Single-residue swaps in a nanobody designed against a Prevotellaceae acyltransferase

The target was an acyltransferase from Prevotellaceae, and the sequence used may represent one domain of the protein. The site consisted of β-strands and adjoining loops, combining a hydrophobic patch, a few polar and acidic side chains, and the C-terminal segment of the chain. Every structure and binding outcome described here came from computational prediction, and none was measured.

Target sequence: MRLIGIKIGKNAHIGANVTITMNCVLLTHYLTPHKDGNLTYDTGKLTIGNDVFIGANSVIATPVTIGDNVVIAAGSVVTRNIPSNCLVGGVPARVLRNFVVDK

Starting nanobody sequence: QVQLQESGGGLVQAGGSLRLSCAASGRTSSLYIVGWFRQAPGKEREFVAAVNLRSGKRYYADSVKGRFTISRDNAKNTVFLQMNSLKPEDTAVYYCAGSRLPMPGLLEGEVDYWGKGTQVTVSS

Predicted structure:
Amino acid sequence: MRLIGIKIGKNAHIGANVTITMNCVLLTHYLTPHKDGNLTYDTGKLTIGNDVFIGANSVIATPVTIGDNVVIAAGSVVTRNIPSNCLVGGVPARVLRNFVVDK
Amino acid sequence: QVQLQESGGGLVQAGGSLRLSCAASGRTSSLYIVGWFRQAPGKEREFVAAVNLRSGKRYYADSVKGRFTISRDNAKNTVFLQMNSLKPEDTAVYYCAGSRLPMPGLLEGEVDYWGKGTQVTVSS
């Protein structure tokens, strides 16, 4: 099973050849705590480039920019921007491998 | 439903070259990306290179950058790995791998079809 469901808010931009497999959650908003104890509801822009693969059960936990030619291993929680040309994984996700991509 | 068959492995001196071939047969229209992994004794299998059969885009591990080139036959169904400037560290069983999913760099857990492997031995 390679794709079951996704959530994409109106503040998401997804490039070409993006594969999102089952049980992934992609967020465009978050709560921001402040020093006075208040929370604000903020939105940001989720940007996913071209040729991206998101493995099953992964969470894009905040609005981030994901580059081109990215593989997100299954079960990852992405909390930071992801540069192009890499494999990331884990909770929180970290770059695990870089690719050399030829045009 | 898809069979992958490697060829071209063997023994070569350090600094030498080899060209591996991966011939695909069966229902090959389902393949989206084909590539190579390798496994040295006592080590985990690691990604080497891949080519997207639809776009022609190619991906390489850092360890083989500038030394290996992946390509495909325009007649299709055959993918090649040209290995130049070989080092003893390149000694491994090389496996052809294919997937029906479009992904950069081919993730081992998403490989649908594996070849049987071909031995490459680089002597010092």

Residues were numbered sequentially along each chain, without an antibody numbering scheme. In the starting model, the binder's CDR3 loop covered target Phe53, Val70, Val71 and Leu87, while CDR2 and the adjacent framework ran alongside target Val100 to Asp102. Each trial made one swap in the best design so far, termed the reference, and was compared with that design.

(1) The CDR3 swap p.Pro104Thr was predicted to weaken binding greatly. In the reference, binder Pro104 rested against target Asp51, Asn69, Val70 and Val71, where polar and hydrophobic parts of the site met. The threonine variant could not be placed reliably on the target, so its contacts were unknown. Proline offers a compact nonpolar ring and restricts the backbone, and losing either property may have disturbed the fit of the loop. The starting design remained the reference.

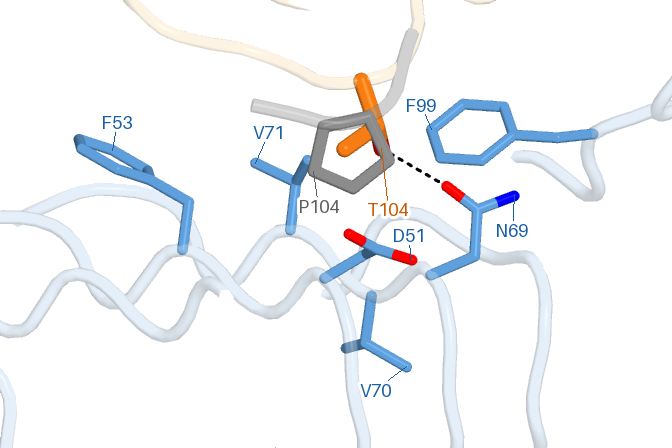
Close-up of p.Pro104Thr, with the old side chain in gray, the new one in orange, and target Asp51, Phe53, Asn69, Val70, Val71 and Phe99 in blue. The close-ups each come from a single predicted structure, whose polar contacts are dashed; the description keeps to bonds found in a majority of the models.

(2) With p.Lys57Arg in CDR2, the design ranked far lower. Binder Lys57 had formed a salt bridge with target Asp51, hydrogen-bonded to Asn69 and lain against Val101. No dependable arrangement of the complex emerged with arginine. Because the positive charge was retained, the result suggested that charge alone was insufficient: the broad, flat guanidinium group may not have fitted where the small lysine amine did. Lys57 was kept.

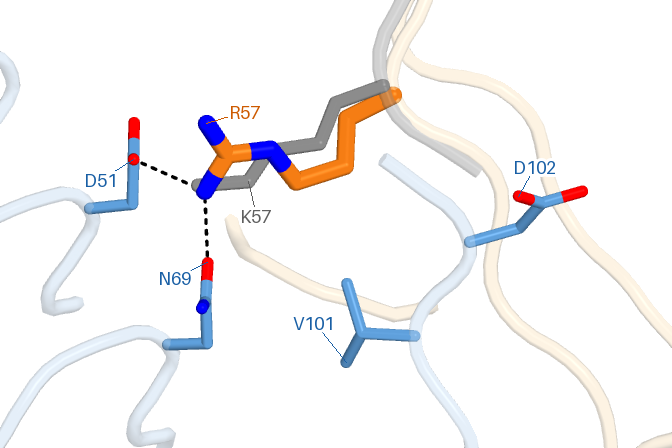
The p.Lys57Arg swap beside target Asp51, Asn69, Val101 and Asp102.

(3) At the next CDR2 position, p.Arg58Leu sharply reduced predicted binding. Binder Arg58 had engaged target Asp102 through both a backbone-to-backbone hydrogen bond and a salt bridge, whereas the position of the variant on the target was uncertain. Leucine can in principle make the same backbone bond but cannot pair with a carboxylate, making loss of the charge a plausible cause. The swap was discarded.

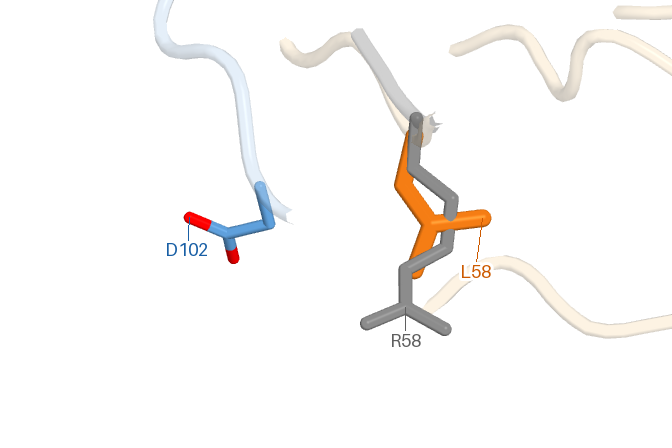
The p.Arg58Leu swap with target Asp102.

(4) The p.Pro104Arg variant came out far behind in the prediction. The contacts of the proline with target Asp51, Asn69, Val70 and Val71 gave way to a complex too uncertain to interpret. Although the nearby Asp51 might seem an attractive partner for arginine, a long, flexible, charged side chain was probably a poor substitute for a small ring seated against valines. The reference did not change.

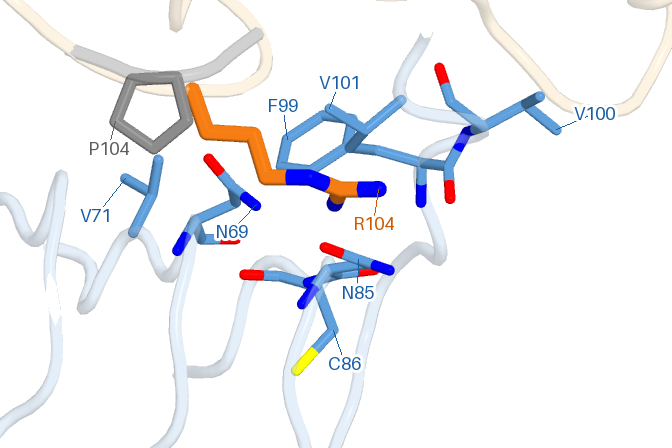
The p.Pro104Arg variant laid onto the earlier design's pose, with target residues including Asn69, Val71, Cys86 and Phe99.

(5) Introducing p.Pro104Leu was expected to hurt binding severely. Leucine preserved the nonpolar character of the residue facing target Val70 and Val71, yet no trustworthy placement of the binder was obtained. Together with the threonine and arginine results, this suggested that the position depended on the shape or backbone constraint of proline, and that hydrophobicity was not enough. Pro104 was retained.

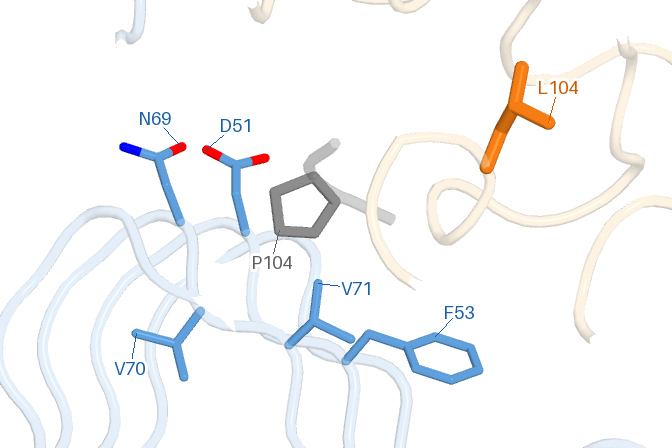
The p.Pro104Leu variant superimposed on the earlier design's pose, with target Asp51, Phe53, Asn69, Val70 and Val71.

(6) After p.Leu107Pro in CDR3, predicted binding was essentially unchanged. Proline touched target Val71 and Leu87, as leucine had. Elsewhere, binder Tyr32 gained a hydrogen bond to target Arg2, while binder Tyr59 lost contact with target Asn69 and binder Glu110 with target Phe53. These shifts may have offset one another, and position 107 appeared to tolerate a different nonpolar shape. The swap was not carried forward.

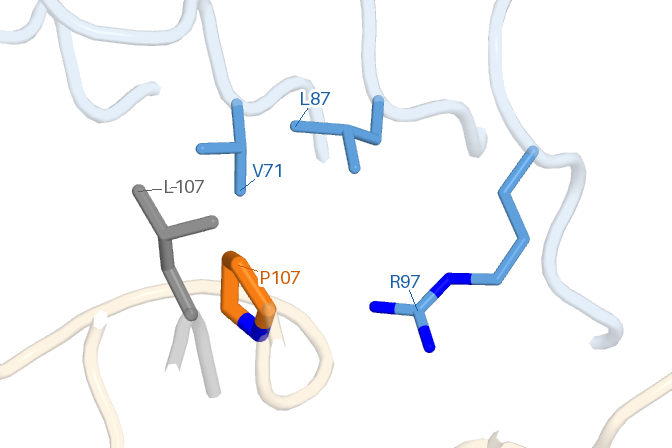
The p.Leu107Pro swap beside target Val71, Leu87 and Arg97.

(7) The CDR1 swap p.Tyr32Ala improved predicted binding. Neither the tyrosine in the reference nor the new alanine made a persistent contact with the target, so the contacts did not explain the gain. An indirect effect of removing the bulky ring, perhaps on how the neighbouring loops settled, was possible but not demonstrated. The Ala32 design became the reference.

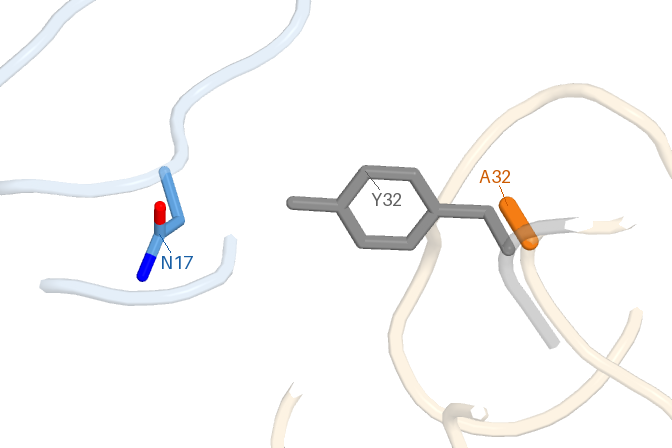
The p.Tyr32Ala swap with target Asn17.

(8) A design carrying p.Met103Leu in CDR3 ranked far lower than the new reference. Binder Met103 had lain against target Phe53, and leucine still did, so a lost partner could not account for the drop. The unbranched, sulfur-containing methionine side chain may have adapted to the aromatic ring better than branched leucine could. Met103 was kept.

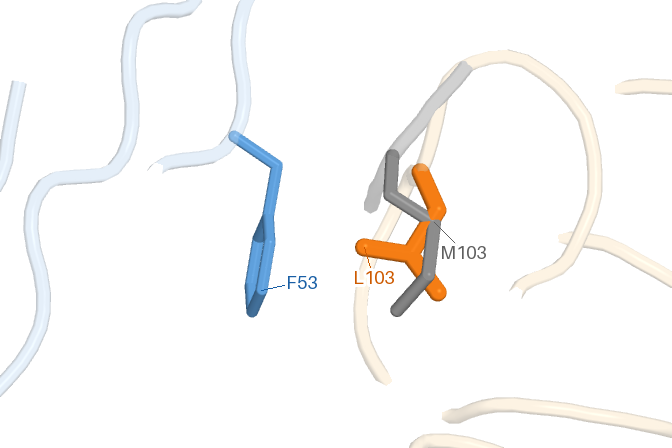
The p.Met103Leu swap next to target Phe53.

(9) Predicted binding was greatly reduced by p.Gly105Asp, also in CDR3. Binder Gly105 had only grazed target Phe99, and the aspartate variant had no well-defined position on the target. A carboxylate is costly to bury without a polar partner, and it probably suited this largely hydrophobic neighbourhood poorly; its added bulk may also have mattered. The swap was dropped.

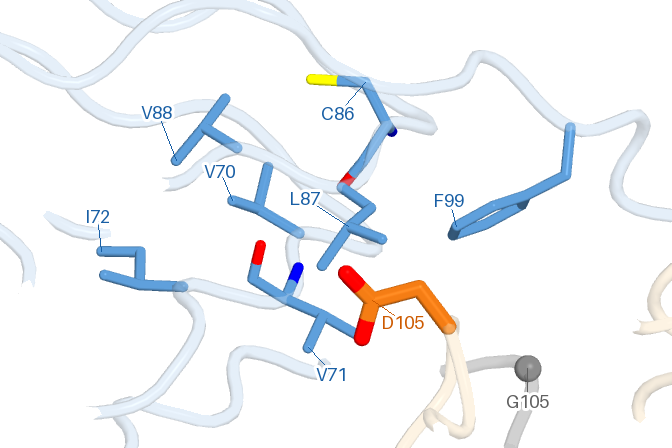
The p.Gly105Asp variant laid onto the earlier design's pose, with target residues including Val70, Val71, Leu87 and Phe99.

(10) The p.Pro104Thr swap, repeated in the Ala32 background, again came out far behind in the prediction. Proline had still been seated against target Asp51, Asn69, Val70 and Val71, and the threonine variant again yielded no reliable complex. The change in CDR1 had apparently not relaxed the need for proline, and the reference stood.

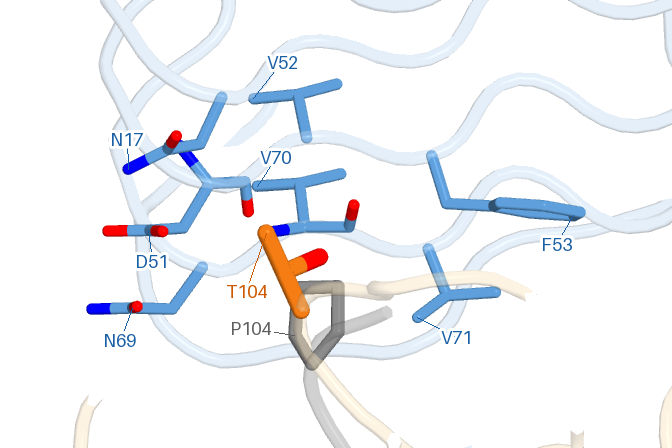
The p.Pro104Thr variant overlaid on the earlier design's pose, with target residues including Asp51, Phe53, Asn69, Val70 and Val71.

(11) The swap p.Met103Phe was predicted to weaken binding substantially. An aromatic ring might have stacked with target Phe53, the partner of the methionine, but the model was too uncertain to assign any new contact. Since leucine had also fared badly, the position seemed to need more than a hydrophobic residue, possibly the slender, flexible shape of methionine. The swap was not adopted.

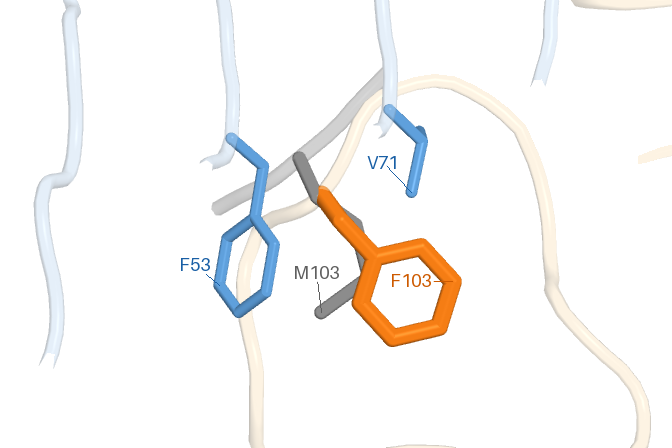
The p.Met103Phe swap with target Phe53 and Val71.

(12) With p.Gly105Ala, the design came out ahead in the prediction. The added methyl group turned a glancing approach to target Phe99 into direct packing, although binder Pro104 lost its contact with target Val70. Alanine probably filled a small nonpolar gap without the charge or bulk of aspartate, and it may also have stiffened the loop. This design, containing Ala32 and Ala105, became the reference.

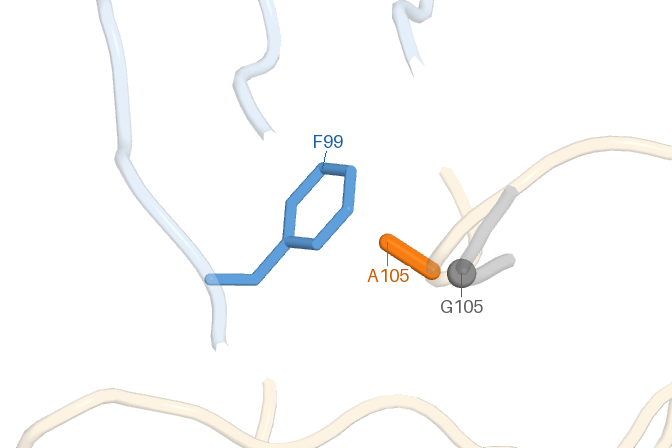
The p.Gly105Ala swap next to target Phe99.

(13) In CDR2, p.Ser55Asp left predicted binding about the same. Binder Ser55 had made only marginal contact with target Lys103. The aspartate formed no salt bridge with that lysine and instead lay near target Asp51, which carries the same charge. Any repulsion seemed to cost little, perhaps because the position was exposed to solvent at the rim of the interface. Ser55 was retained.

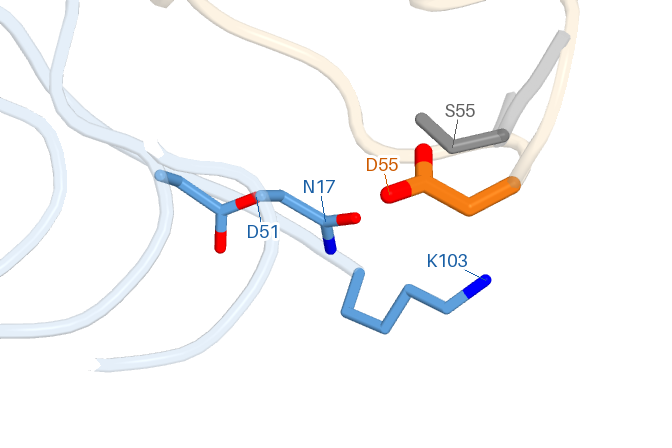
The p.Ser55Asp swap with target Asn17, Asp51 and Lys103.

(14) The CDR2 swap p.Tyr59His was expected to hurt binding greatly. In the reference, binder Tyr59 lay against target Asn69, Phe99 and Val101; with histidine, the binder could not be positioned with confidence. The smaller, more polar imidazole ring probably could not cover this mostly nonpolar surface as tyrosine had. The reference was unchanged.

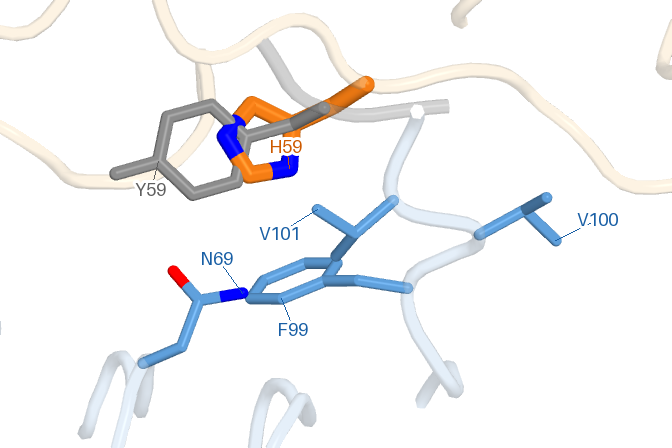
The p.Tyr59His swap beside target Asn69, Phe99, Val100 and Val101.

(15) The p.Leu107Tyr swap was predicted to strengthen binding. Binder Leu107 by then contacted target Val71, Ala73 and Leu87, and tyrosine kept the same partners. With no new partner to explain the gain, one reasonable inference was that the broad ring covered the hydrophobic patch more fully than leucine or proline had. Tyr107 was carried forward into the reference.

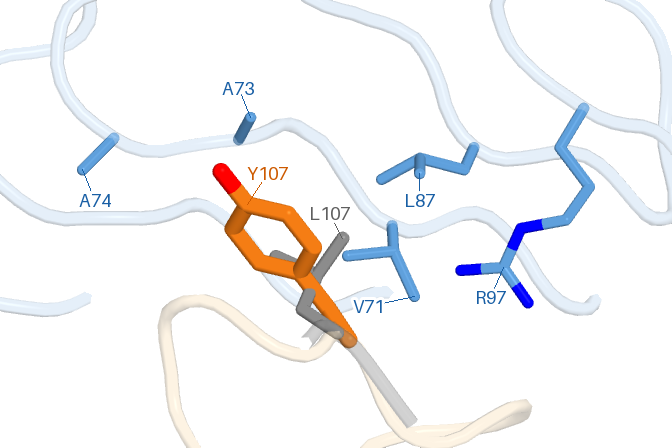
The p.Leu107Tyr swap with target Val71, Ala73, Ala74, Leu87 and Arg97.

(16) The CDR3 variant p.Asp112Asn ranked about level with the reference. Neither aspartate nor asparagine at this binder position was in sustained contact with the target, consistent with the charge mattering little to the modelled interface. The swap was not kept.

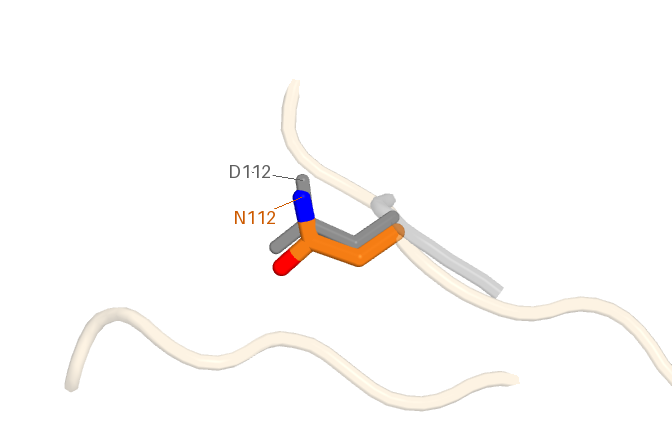
The p.Asp112Asn swap, with no target residue near enough to be drawn.

The best design overall was that of trial 15, p.Tyr32Ala/p.Gly105Ala/p.Leu107Tyr. It ranked far higher than the starting nanobody, although its interface was predicted with only moderate confidence.

Final nanobody sequence: QVQLQESGGGLVQAGGSLRLSCAASGRTSSLAIVGWFRQAPGKEREFVAAVNLRSGKRYYADSVKGRFTISRDNAKNTVFLQMNSLKPEDTAVYYCAGSRLPMPALYEGEVDYWGKGTQVTVSS

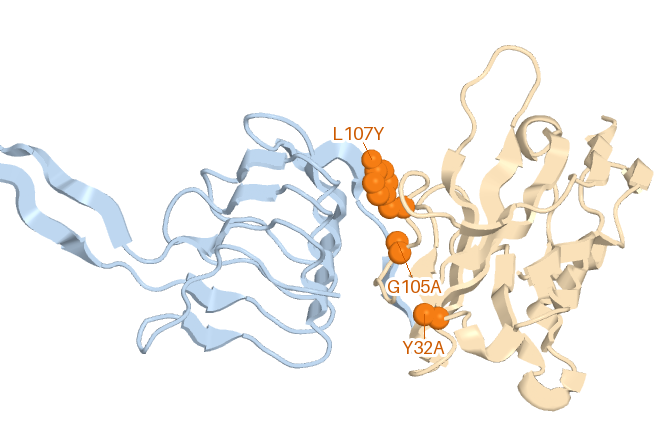
The whole final complex, with the target in pale blue, the binder in pale orange, and side chains that differ from the start as orange spheres.

Taken together, the predictions favored a binder that engaged two neighbouring parts of the target. Along the target's C-terminal strand, binder Arg58 and Tyr60 made backbone hydrogen bonds to Asp102 and Val100, respectively, and binder Tyr59 covered target Phe99 and Val101. Framework residues Phe47 and Lys65 of the binder added contacts with target Arg97 and Val100, while binder Lys57 reached target Asp51 and Asn69. Lysine was preferred to arginine at position 57, tyrosine to histidine at 59, and arginine to leucine at 58. The Arg58 salt bridge was absent from the final model, however, so the reason for that last preference remained uncertain.

On the hydrophobic patch, the predictions favored closely fitted CDR3 side chains: methionine at 103 against target Phe53, which binder Leu101 and Glu110 also touched; proline at 104 against target Asp51, Asn69, Val70, Val71 and Phe99; a small nonpolar residue at 105 against target Phe99; and tyrosine at 107 over target Val71, Ala73 and Leu87. Alanine was preferred at binder position 32 for reasons the contacts did not reveal, and the charge changes tried at 55 and 112 made little difference. The swaps to avoid, according to the predictions, were those that put a charge at 104 or 105 or replaced Lys57, Arg58, Tyr59, Met103 or Pro104, even where the substitute looked conservative.